The target was the HPt domain-containing protein from Neosynechococcus sphagnicola.

Target sequence: MQEPSHQNDPPSENPINWEFLHQLSDGDTEFQMELLDVFVTDTQSNLDLIKTAIAAQDCRGVEQSAHRIKGASGSLGITAMQSVAATLEDQARDQQLTDAIELLSRLEWLLQTVEAAGSLAS

Starting minibinder sequence: SNPVAAEAIYELLKEFERDGDLIPLVIVYLILKRMPPEERKEVVEKYKEEIEKAVEKFEELLAEEQ

In silico complex, binder last:
């Protein structure tokens, strides 16, 4: 019987992979903040578009904006947001918006966490 | 060299080609701007085709505004 993995319990919900961002930026903290600021601004715009698209039952609009969040998140190592956005994109592609409000709320919470973490890293 | 940054550039160029959103290009620019000149030259040459397609996409977007 393996020893219980108490210290390896489920990963924290930290949305920023700082090791990845450090590798991407060669350790330049100011550059990291610049990248995160661009990401936050762009992602907030796409979340607003998703809200509008859900209200209009516009599955293509949800899919397109979720795809953009997925791409930007992945490129910056924000894997929690990449994963949620991918789920939302896949469901919208299948014309299923049942979970869209919940997934949108999850993305909004994660974005606030990213924004707060960026402010503290300076 | 920074393979993480190079792969990010590749993926961002593909995103711009598909969607036409400028933010991926802004991020590509920021990454390239901070690379040492020799590394930047190698990356630009490696992804020359993707960069050329991004330029073509940008020209298409400009033409559509006319």
């Amino acid at each position: 019987m393996q020893e219980p993995s108490h210290q390896n319990d489920p990963p924290s919900e930290n949305p920023i992979n700082w090791e990845f961002l450090h590798q991407l930026s060669d350790g330049d903290t100011e550059f990291q903040m610049e990248l995160l600021d661009v990401f936050v601004t762009d992602t907030q715009s796409n979340l607003d578009l998703i809200k509008t698209a859900i209200a209009a039952q516009d599955c293509r609009g949800v899919e397109q904006s979720a795809h953009r969040i997925k791409g930007a998140s992945g490129s910056l190592g924000i894997t929690a947001m990449q994963s949620v956005a991918a789920t939302l994109e896949d469901q919208a592609r299948d014309q299923q918006l049942t979970d869209a409000i919940e997934l949108l709320s999850r993305l909004e919470w994660l974005l606030q966490t990213v924004e707060a973490a960026g402010s503290l890293a300076s | 060299s920074n393979p993480v940054a190079a792969e990010a550039i590749y993926e961002l160029l593909k995103e711009f080609e598909r969607d036409g959103d400028l933010i991926p290009l802004v991020i590509v620019y920021l990454i390239l701007k901070r690379m040492p000149p020799e590394e930047r030259k190698e990356v630009v040459e490696k992804y020359k085709e993707e960069i050329e397609k991004a330029v073509e996409k940008f020209e298409e977007l400009l033409a559509e505004e006319q």

All structures and binding outcomes described here were predicted by computation, and none was measured.

The first mutant, L12Q/E15Q, put glutamine in place of a hydrophobic residue and an acidic one in the binder's first helix. The starting design could not be placed reliably on the target, so neither Leu12 nor Glu15 had known partners. Predicted binding was flat against the start. The mutant was just as hard to place, and the starting sequence remained the best design so far.

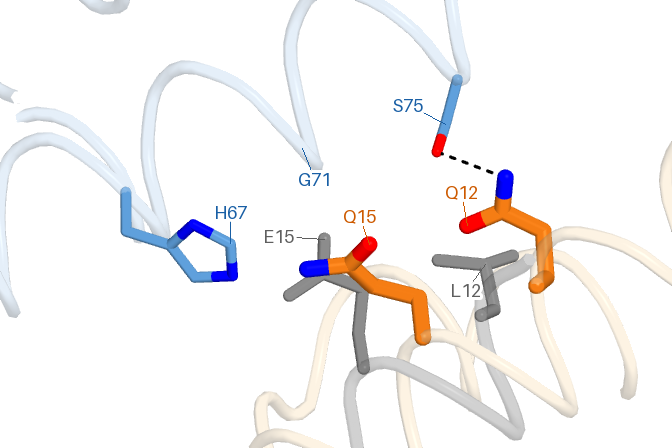
L12Q/E15Q with target His67, Gly71 and Ser75, showing old side chains in gray, new ones in orange and target residues in blue. Only one of the repeated predictions is pictured each time, with dashes for its possible hydrogen bonds; the text follows the consensus of the predictions, so the two can differ.

R34M removed a positive charge from the binder's second helix, where Arg34 had no assignable contacts. The change was predicted to hurt binding and was dropped. Methionine keeps much of arginine's length but lacks its hydrogen-bond donors, so a polar tip may have mattered, though no dependable pose supported that inference.

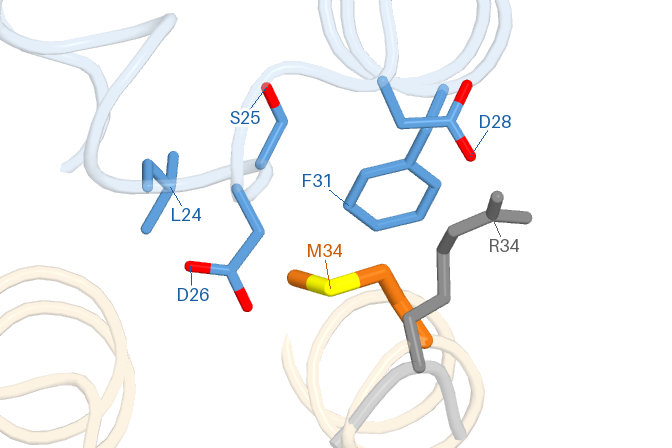
R34M with target Leu24, Ser25, Asp26, Asp28 and Phe31.

D21E lengthened the acidic side chain of Asp21, in the loop between the binder's first two helices, whose partners were also unknown. With this substitution, binding was expected to be comparable. The charge was unchanged, the extra reach did not settle the binder on the target, and aspartate stayed.

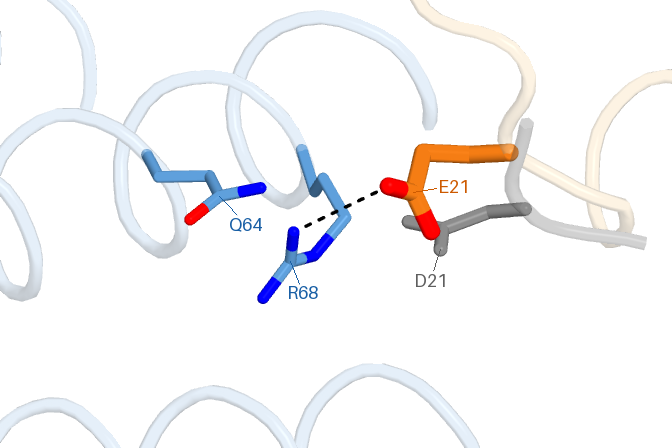
D21E with target Gln64 and Arg68.

The binder's first helix was next changed by A5Y/A8F, which replaced two alanines of undetermined contacts with aromatic residues. What followed for modelled binding was impairment, and neither was kept. The rings may have been too bulky, but the placement remained uncertain and their effects could not be separated.

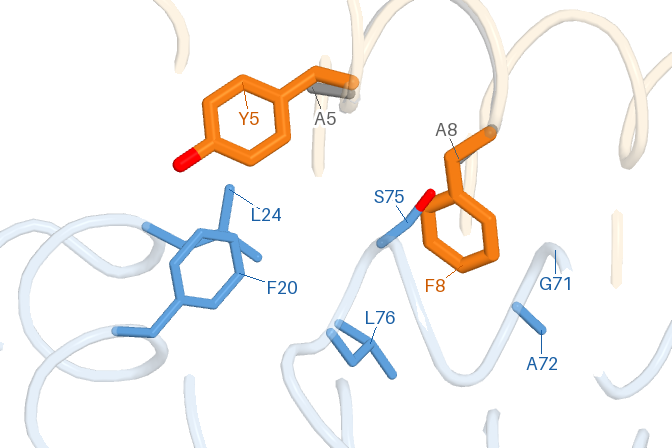
A5Y/A8F with target Phe20, Leu24, Ser75 and Leu76, the old binder laid onto the new pose.

V4G stripped the side chain from Val4, near the start of the same helix and likewise without established partners. The target was predicted to find this mutant a looser partner, so valine stayed. No reliable pose emerged. Glycine offers little packing surface and tends to destabilize helices, and either could have contributed.

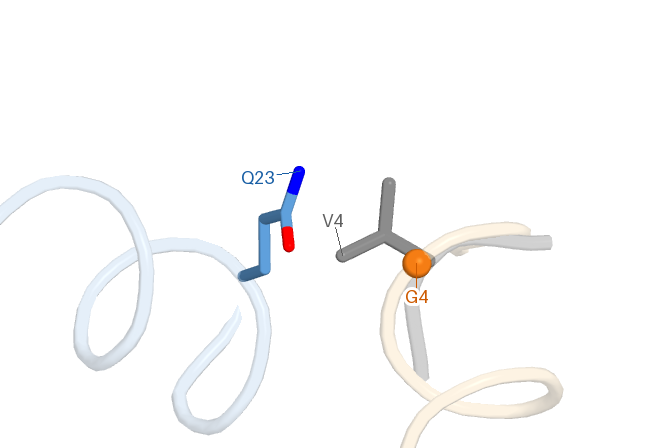
V4G with target Gln23, the old binder laid onto the new pose.

D19Q/R34K neutralized the binder's Asp19, at the end of the first helix, and exchanged Arg34 for another basic residue. What either had touched was unresolved. Computed binding held level with the best design so far, and the pair was set aside. The mutant still lacked a settled position, although the contrast with R34M fitted a preference for a polar group at binder position 34.

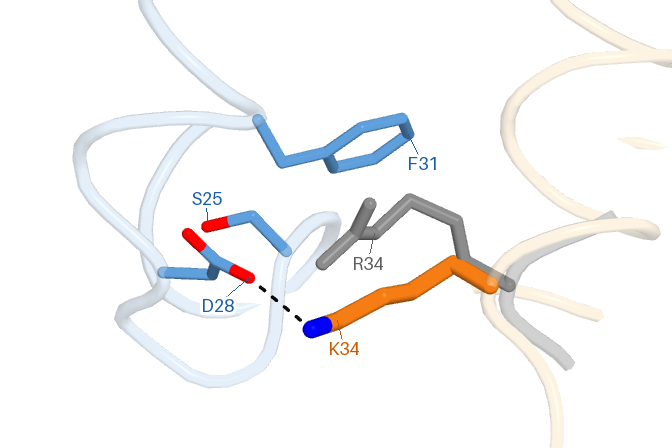
R34K with target Ser25, Asp28 and Phe31.

I23N/R34Y altered two sites in the binder's second helix, making Ile23 polar and Arg34 aromatic, again with no contacts to go on. The change was predicted to hurt binding and was discarded. Losing a hydrophobic side chain or losing the arginine could each have been responsible, and the uncertain model did not distinguish them.

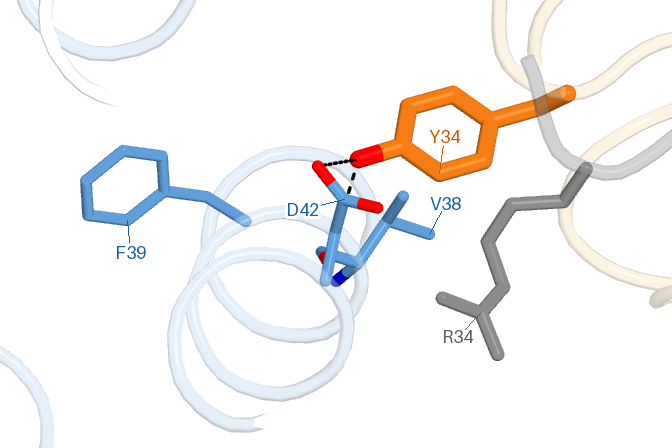
R34Y with target Val38, Phe39 and Asp42, the old binder laid onto the new pose.

D19H/L30W placed rings at the binder's Asp19 and at Leu30 in the second helix, neither of which had a defined partner. With both made, binding was expected to be poorer, and they were not retained. The mutant found no convincing orientation, so contacts could not explain the loss.

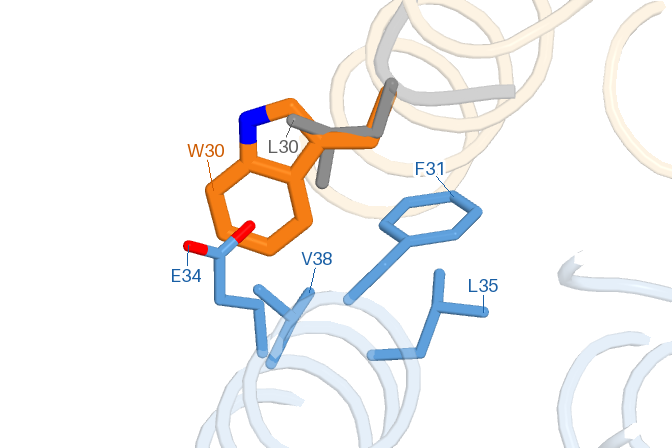
L30W with target Phe31, Glu34, Leu35 and Val38.

The binder was then changed by L12A, trimming Leu12, its contacts still unknown, to a methyl group. The predicted result was impairment, and leucine stayed. There was no trustworthy pose to inspect, but glutamine had been tolerated here alongside E15Q, which suggested that size mattered more than hydrophobicity.

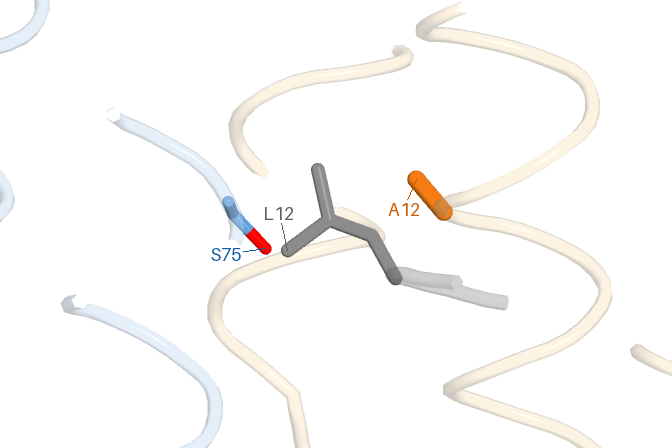
L12A with target Ser75.

L12Y put a larger, aromatic side chain at that same unplaced binder position. The target was expected to find it an essentially unchanged partner, and it was not adopted. The binding mode stayed undefined. Together, the position 12 mutants suggested that a reasonably long side chain sufficed and that further bulk added nothing.

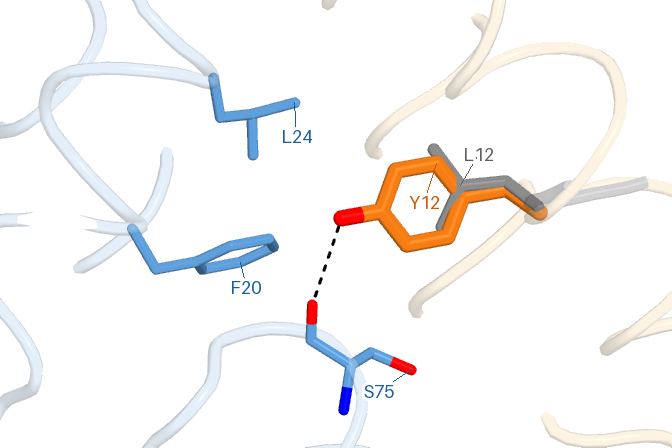
L12Y with target Phe20, Leu24 and Ser75, the old binder laid onto the new pose.

L30W was then made alone, replacing the binder's Leu30, whose neighbours on the target remained uncertain. Predicted binding went down against the best design so far, which was still the starting sequence. Tryptophan was therefore unfavorable even without D19H, perhaps through its bulk, though no reliable structure showed why.

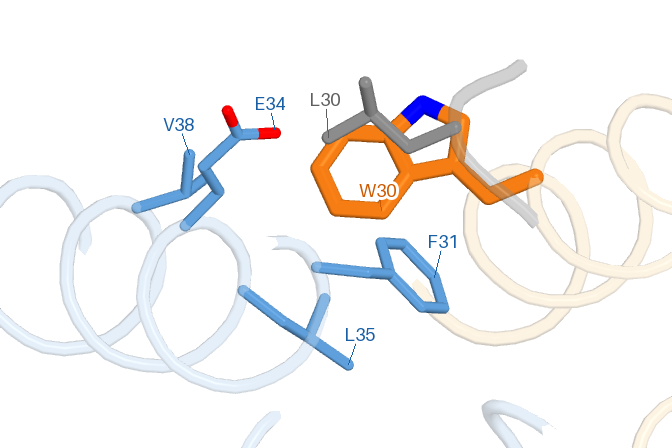
L30W with target Phe31, Glu34, Leu35 and Val38.

D19E/I23F lengthened the binder's Asp19 and gave Ile23 an aromatic ring; neither original residue had identifiable contacts. The change was predicted to help binding greatly, and this mutant became the best design so far. The binder now took a well-defined position. Its Phe23 lay against target Val38, Phe39, Asp42, Ala72 and Leu76, while its Glu19 formed a hydrogen bond with target His67. A broad ring plausibly suited this mostly hydrophobic patch between target helices, and the longer acid may have helped reach the histidine. Since they arrived together, this mutant alone could not credit either one.

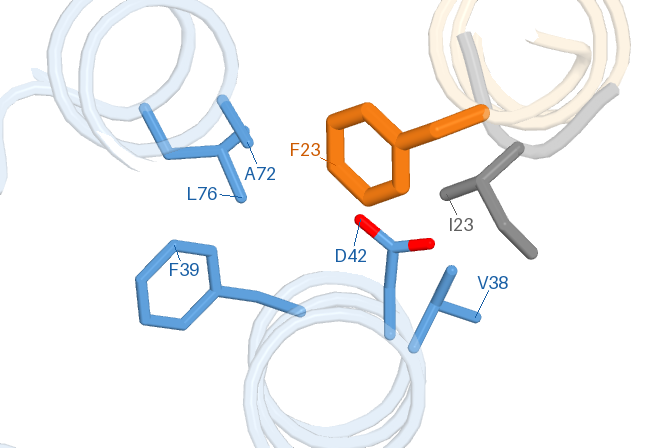
I23F with target Val38, Phe39, Asp42, Ala72 and Leu76.

I31L was made on that new background. The binder's Ile31, in the second helix, had rested against target Phe31. With leucine there, binding was expected to be better, and the substitution was carried forward. Binder Leu31 kept the contact with target Phe31 and also reached target Leu24. Leucine branches farther from the backbone than isoleucine, which probably let it span both hydrophobic side chains. The gain came despite the loss of a salt bridge between binder Arg34 and target Glu34.

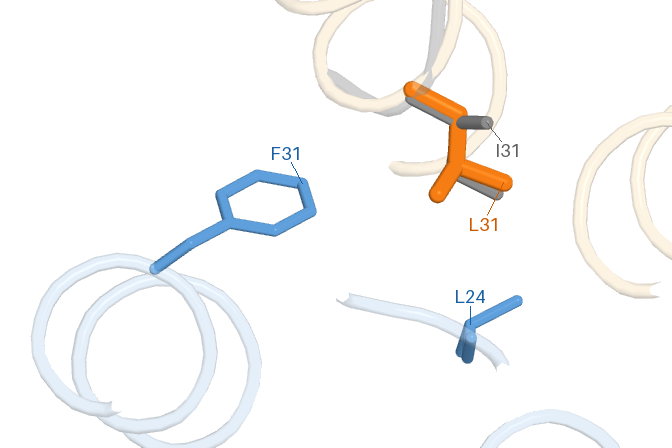
I31L with target Leu24 and Phe31.

The binder was next changed by A8V, at a first-helix alanine that had only grazed target Leu24. What followed was a predicted enhancement, and valine joined the best design so far. Binder Val8 nestled against target Phe20 and Leu24, and elsewhere binder Glu15 gained a hydrogen bond to target His67. A small increase in nonpolar volume seemed to fill a gap. The earlier loss with A5Y/A8F was compatible with limited room here, although that mutant had a different background and a second substitution.

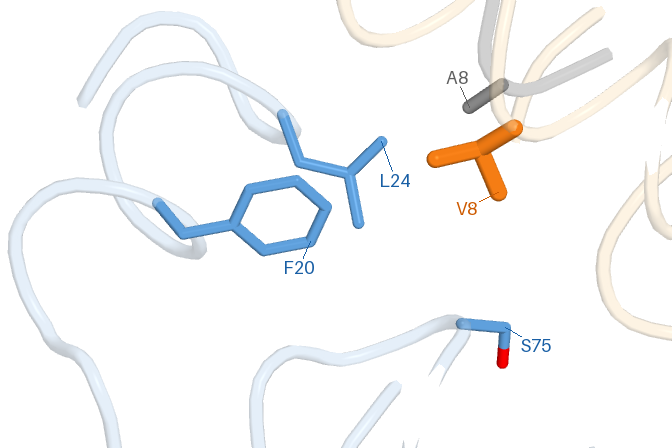
A8V with target Phe20, Leu24 and Ser75.

F23L exchanged the binder's Phe23, then in contact with target Val38, Asp42 and Ala72, for a smaller aliphatic residue. The target was predicted to find this a looser partner, so phenylalanine stayed. Binder Leu23 still met target Val38 and Asp42 but fell short of Ala72. Its neighbours shifted too: binder Val26 lost target Val38, and binder Ile27 traded target Leu35 for Leu76. Even relief of a close approach between like charges, binder Asp21 and target Asp42, did not compensate. This single substitution suggested that the ring both filled the patch and held the second helix in position.

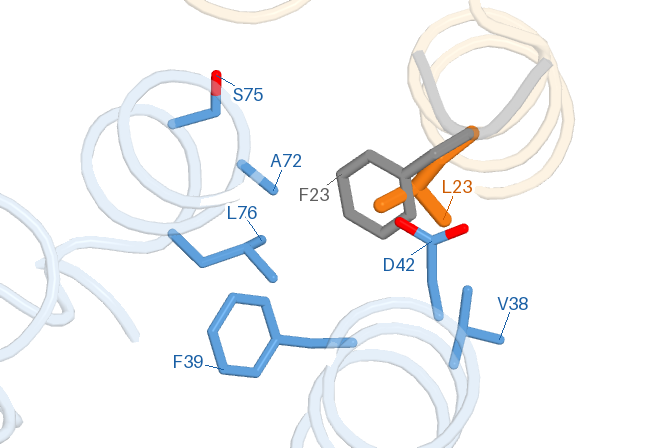
F23L with target Val38, Phe39, Asp42, Ala72, Ser75 and Leu76.

P24A/R34H changed two residues in the binder's second helix. Pro24 had made no lasting contact with the target, whereas Arg34 had lain against target Asp28 and Phe31 and formed a salt bridge with Asp28. Predicted binding went up against the best design so far, and both substitutions were kept. Binder His34 touched the same residues, with a hydrogen bond to the loop residue Asp28 in place of the salt bridge. Binder Ala24 stayed clear of the target, and binder Asp21 lost a salt bridge with target Arg68. These contacts did not obviously explain the gain. Alanine may have steadied the helix, or the compact histidine may have fitted better beside the target loop, but neither was tested alone.

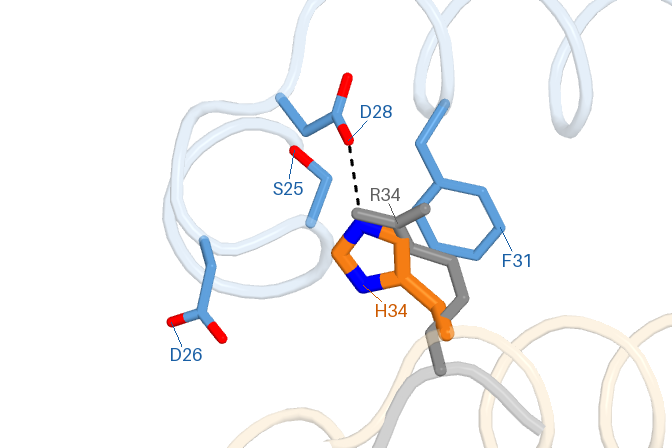
R34H with target Ser25, Asp26, Asp28 and Phe31.

A5E/L31Y introduced an acid at the binder's Ala5, which had only brushed target Leu24, and a tyrosine at Leu31, which had sat against target Leu24 and Phe31. The change was predicted to hurt binding severely and was rejected. The binder could no longer be placed with confidence. Both substitutions brought larger, more polar groups toward target Leu24, so crowding or burial of a charge or hydroxyl was plausible, but the loss could not be assigned to either.

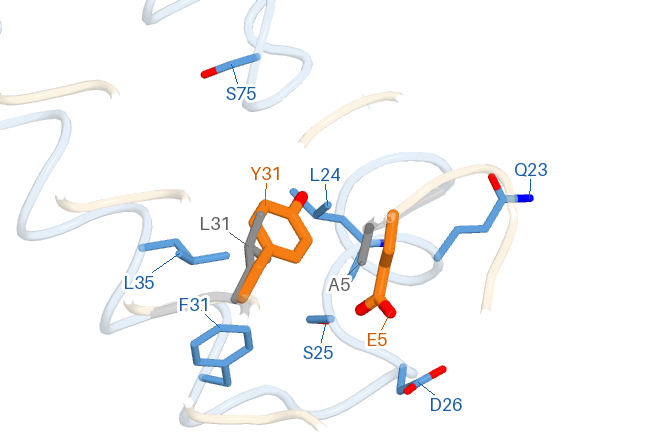
A5E/L31Y with target Gln23, Leu24, Phe31 and Leu35, the mutant laid onto the earlier design's pose.

E19S shortened and neutralized the binder's Glu19, which had been resting against target His67. With serine there, binding was expected to be comparable, and glutamate was retained. Binder Ser19 made only a glancing contact with target Arg68, while binder Arg18 took over at His67, lying against it and forming a hydrogen bond. That replacement may have offset the loss. Glutamate thus appeared dispensable, which pointed toward I23F as the main source of the earlier D19E/I23F gain.

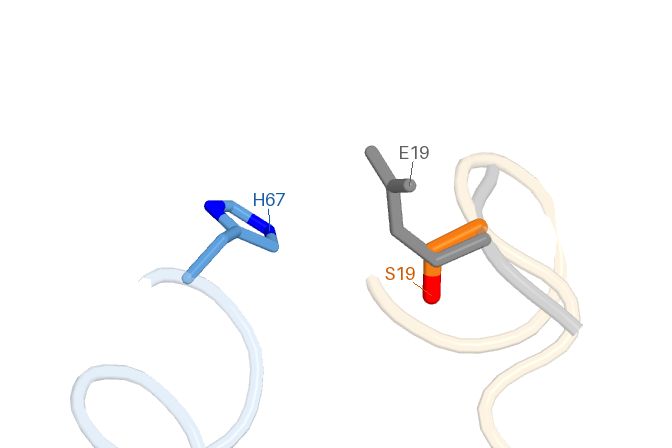
E19S with target His67.

The binder was changed by L12Y/I27F, placing aromatic rings at Leu12, which had touched target Ser75, and at Ile27 in the second helix, which had touched target Leu35 and Val38. The predicted consequence was a large impairment, and neither was kept. Binder Tyr12 still met target Ser75. Binder Phe27 kept target Val38 but left Leu35 for Phe39 and Leu76, while binder Phe23 lost target Phe39 and Ala72. The new ring appeared to compete with Phe23 for the same patch. That made I27F the likelier cause, although L12Y had proved neutral by itself only in the poorly placed starting design.

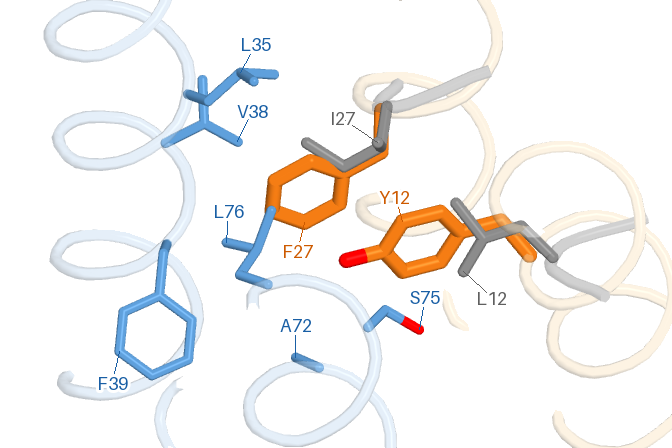
L12Y/I27F with target Leu35, Val38, Phe39, Ala72, Ser75 and Leu76.

The best design overall carried A8V/D19E/I23F/P24A/I31L/R34H. It had a confidently modelled interface and was predicted to bind far better than the start.

Final sequence: SNPVAAEVIYELLKEFEREGDLFALVIVYLLLKHMPPEERKEVVEKYKEEIEKAVEKFEELLAEEQ

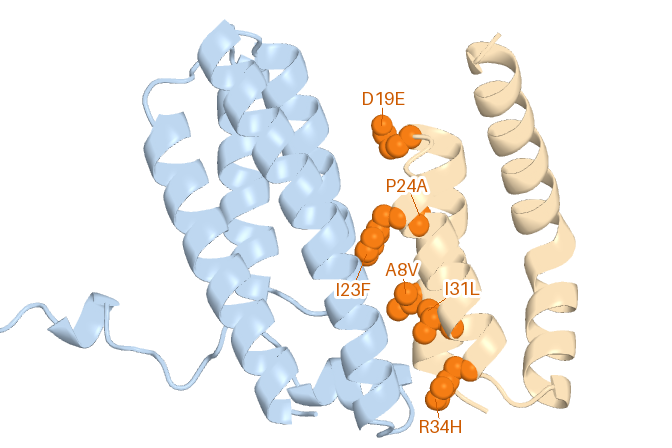
The final complex, with the target in pale blue, the binder in pale orange and the side chains that differ from the start as orange spheres.

For this target, the predictions favored a hydrophobic face built from the binder's first two helices. Its clearest requirement was at binder position 23, where phenylalanine covered target Val38, Phe39, Asp42 and Ala72 and outperformed leucine. Moderate aliphatic side chains lay alongside it: binder Val26 on target Val38, Ile27 on target Leu35 and Val38, and Leu30 on target Phe31, Glu34 and Leu35. Around target Leu24, the predictions favored valine at binder positions 4 and 8 and leucine at 31, with Val4 also reaching target Phe20 and Gln23, and Leu31 reaching target Phe31. Binder position 12, facing target Ser75, seemed to need more than alanine but gained nothing from a ring.

At the edges, the favored design used polar residues. Binder His34, kept together with Ala24, formed a hydrogen bond with target Asp28, and binder Glu15 formed one with target His67, while position 19 tolerated serine. Binder Asn2, never varied, formed hydrogen bonds with target Asp26 and the backbone of target Gln23 and Leu24. Binder Asp21 rested against target Arg68 but remained close to the like charge of target Asp42, and no neutral replacement was tried.

The predictions argued against shrinking binder positions 4, 12 or 23, and against methionine at 34 or tryptophan at 30. They also disfavored mutants with aromatic rings at 5, 8, 27 or 31, or an acid at 5, though each of those was tested only with a second substitution. Two salt bridges were given up and another was lost along the way without preventing predicted gains, so close hydrophobic fit around a single well-placed ring appeared to matter more than charge pairing.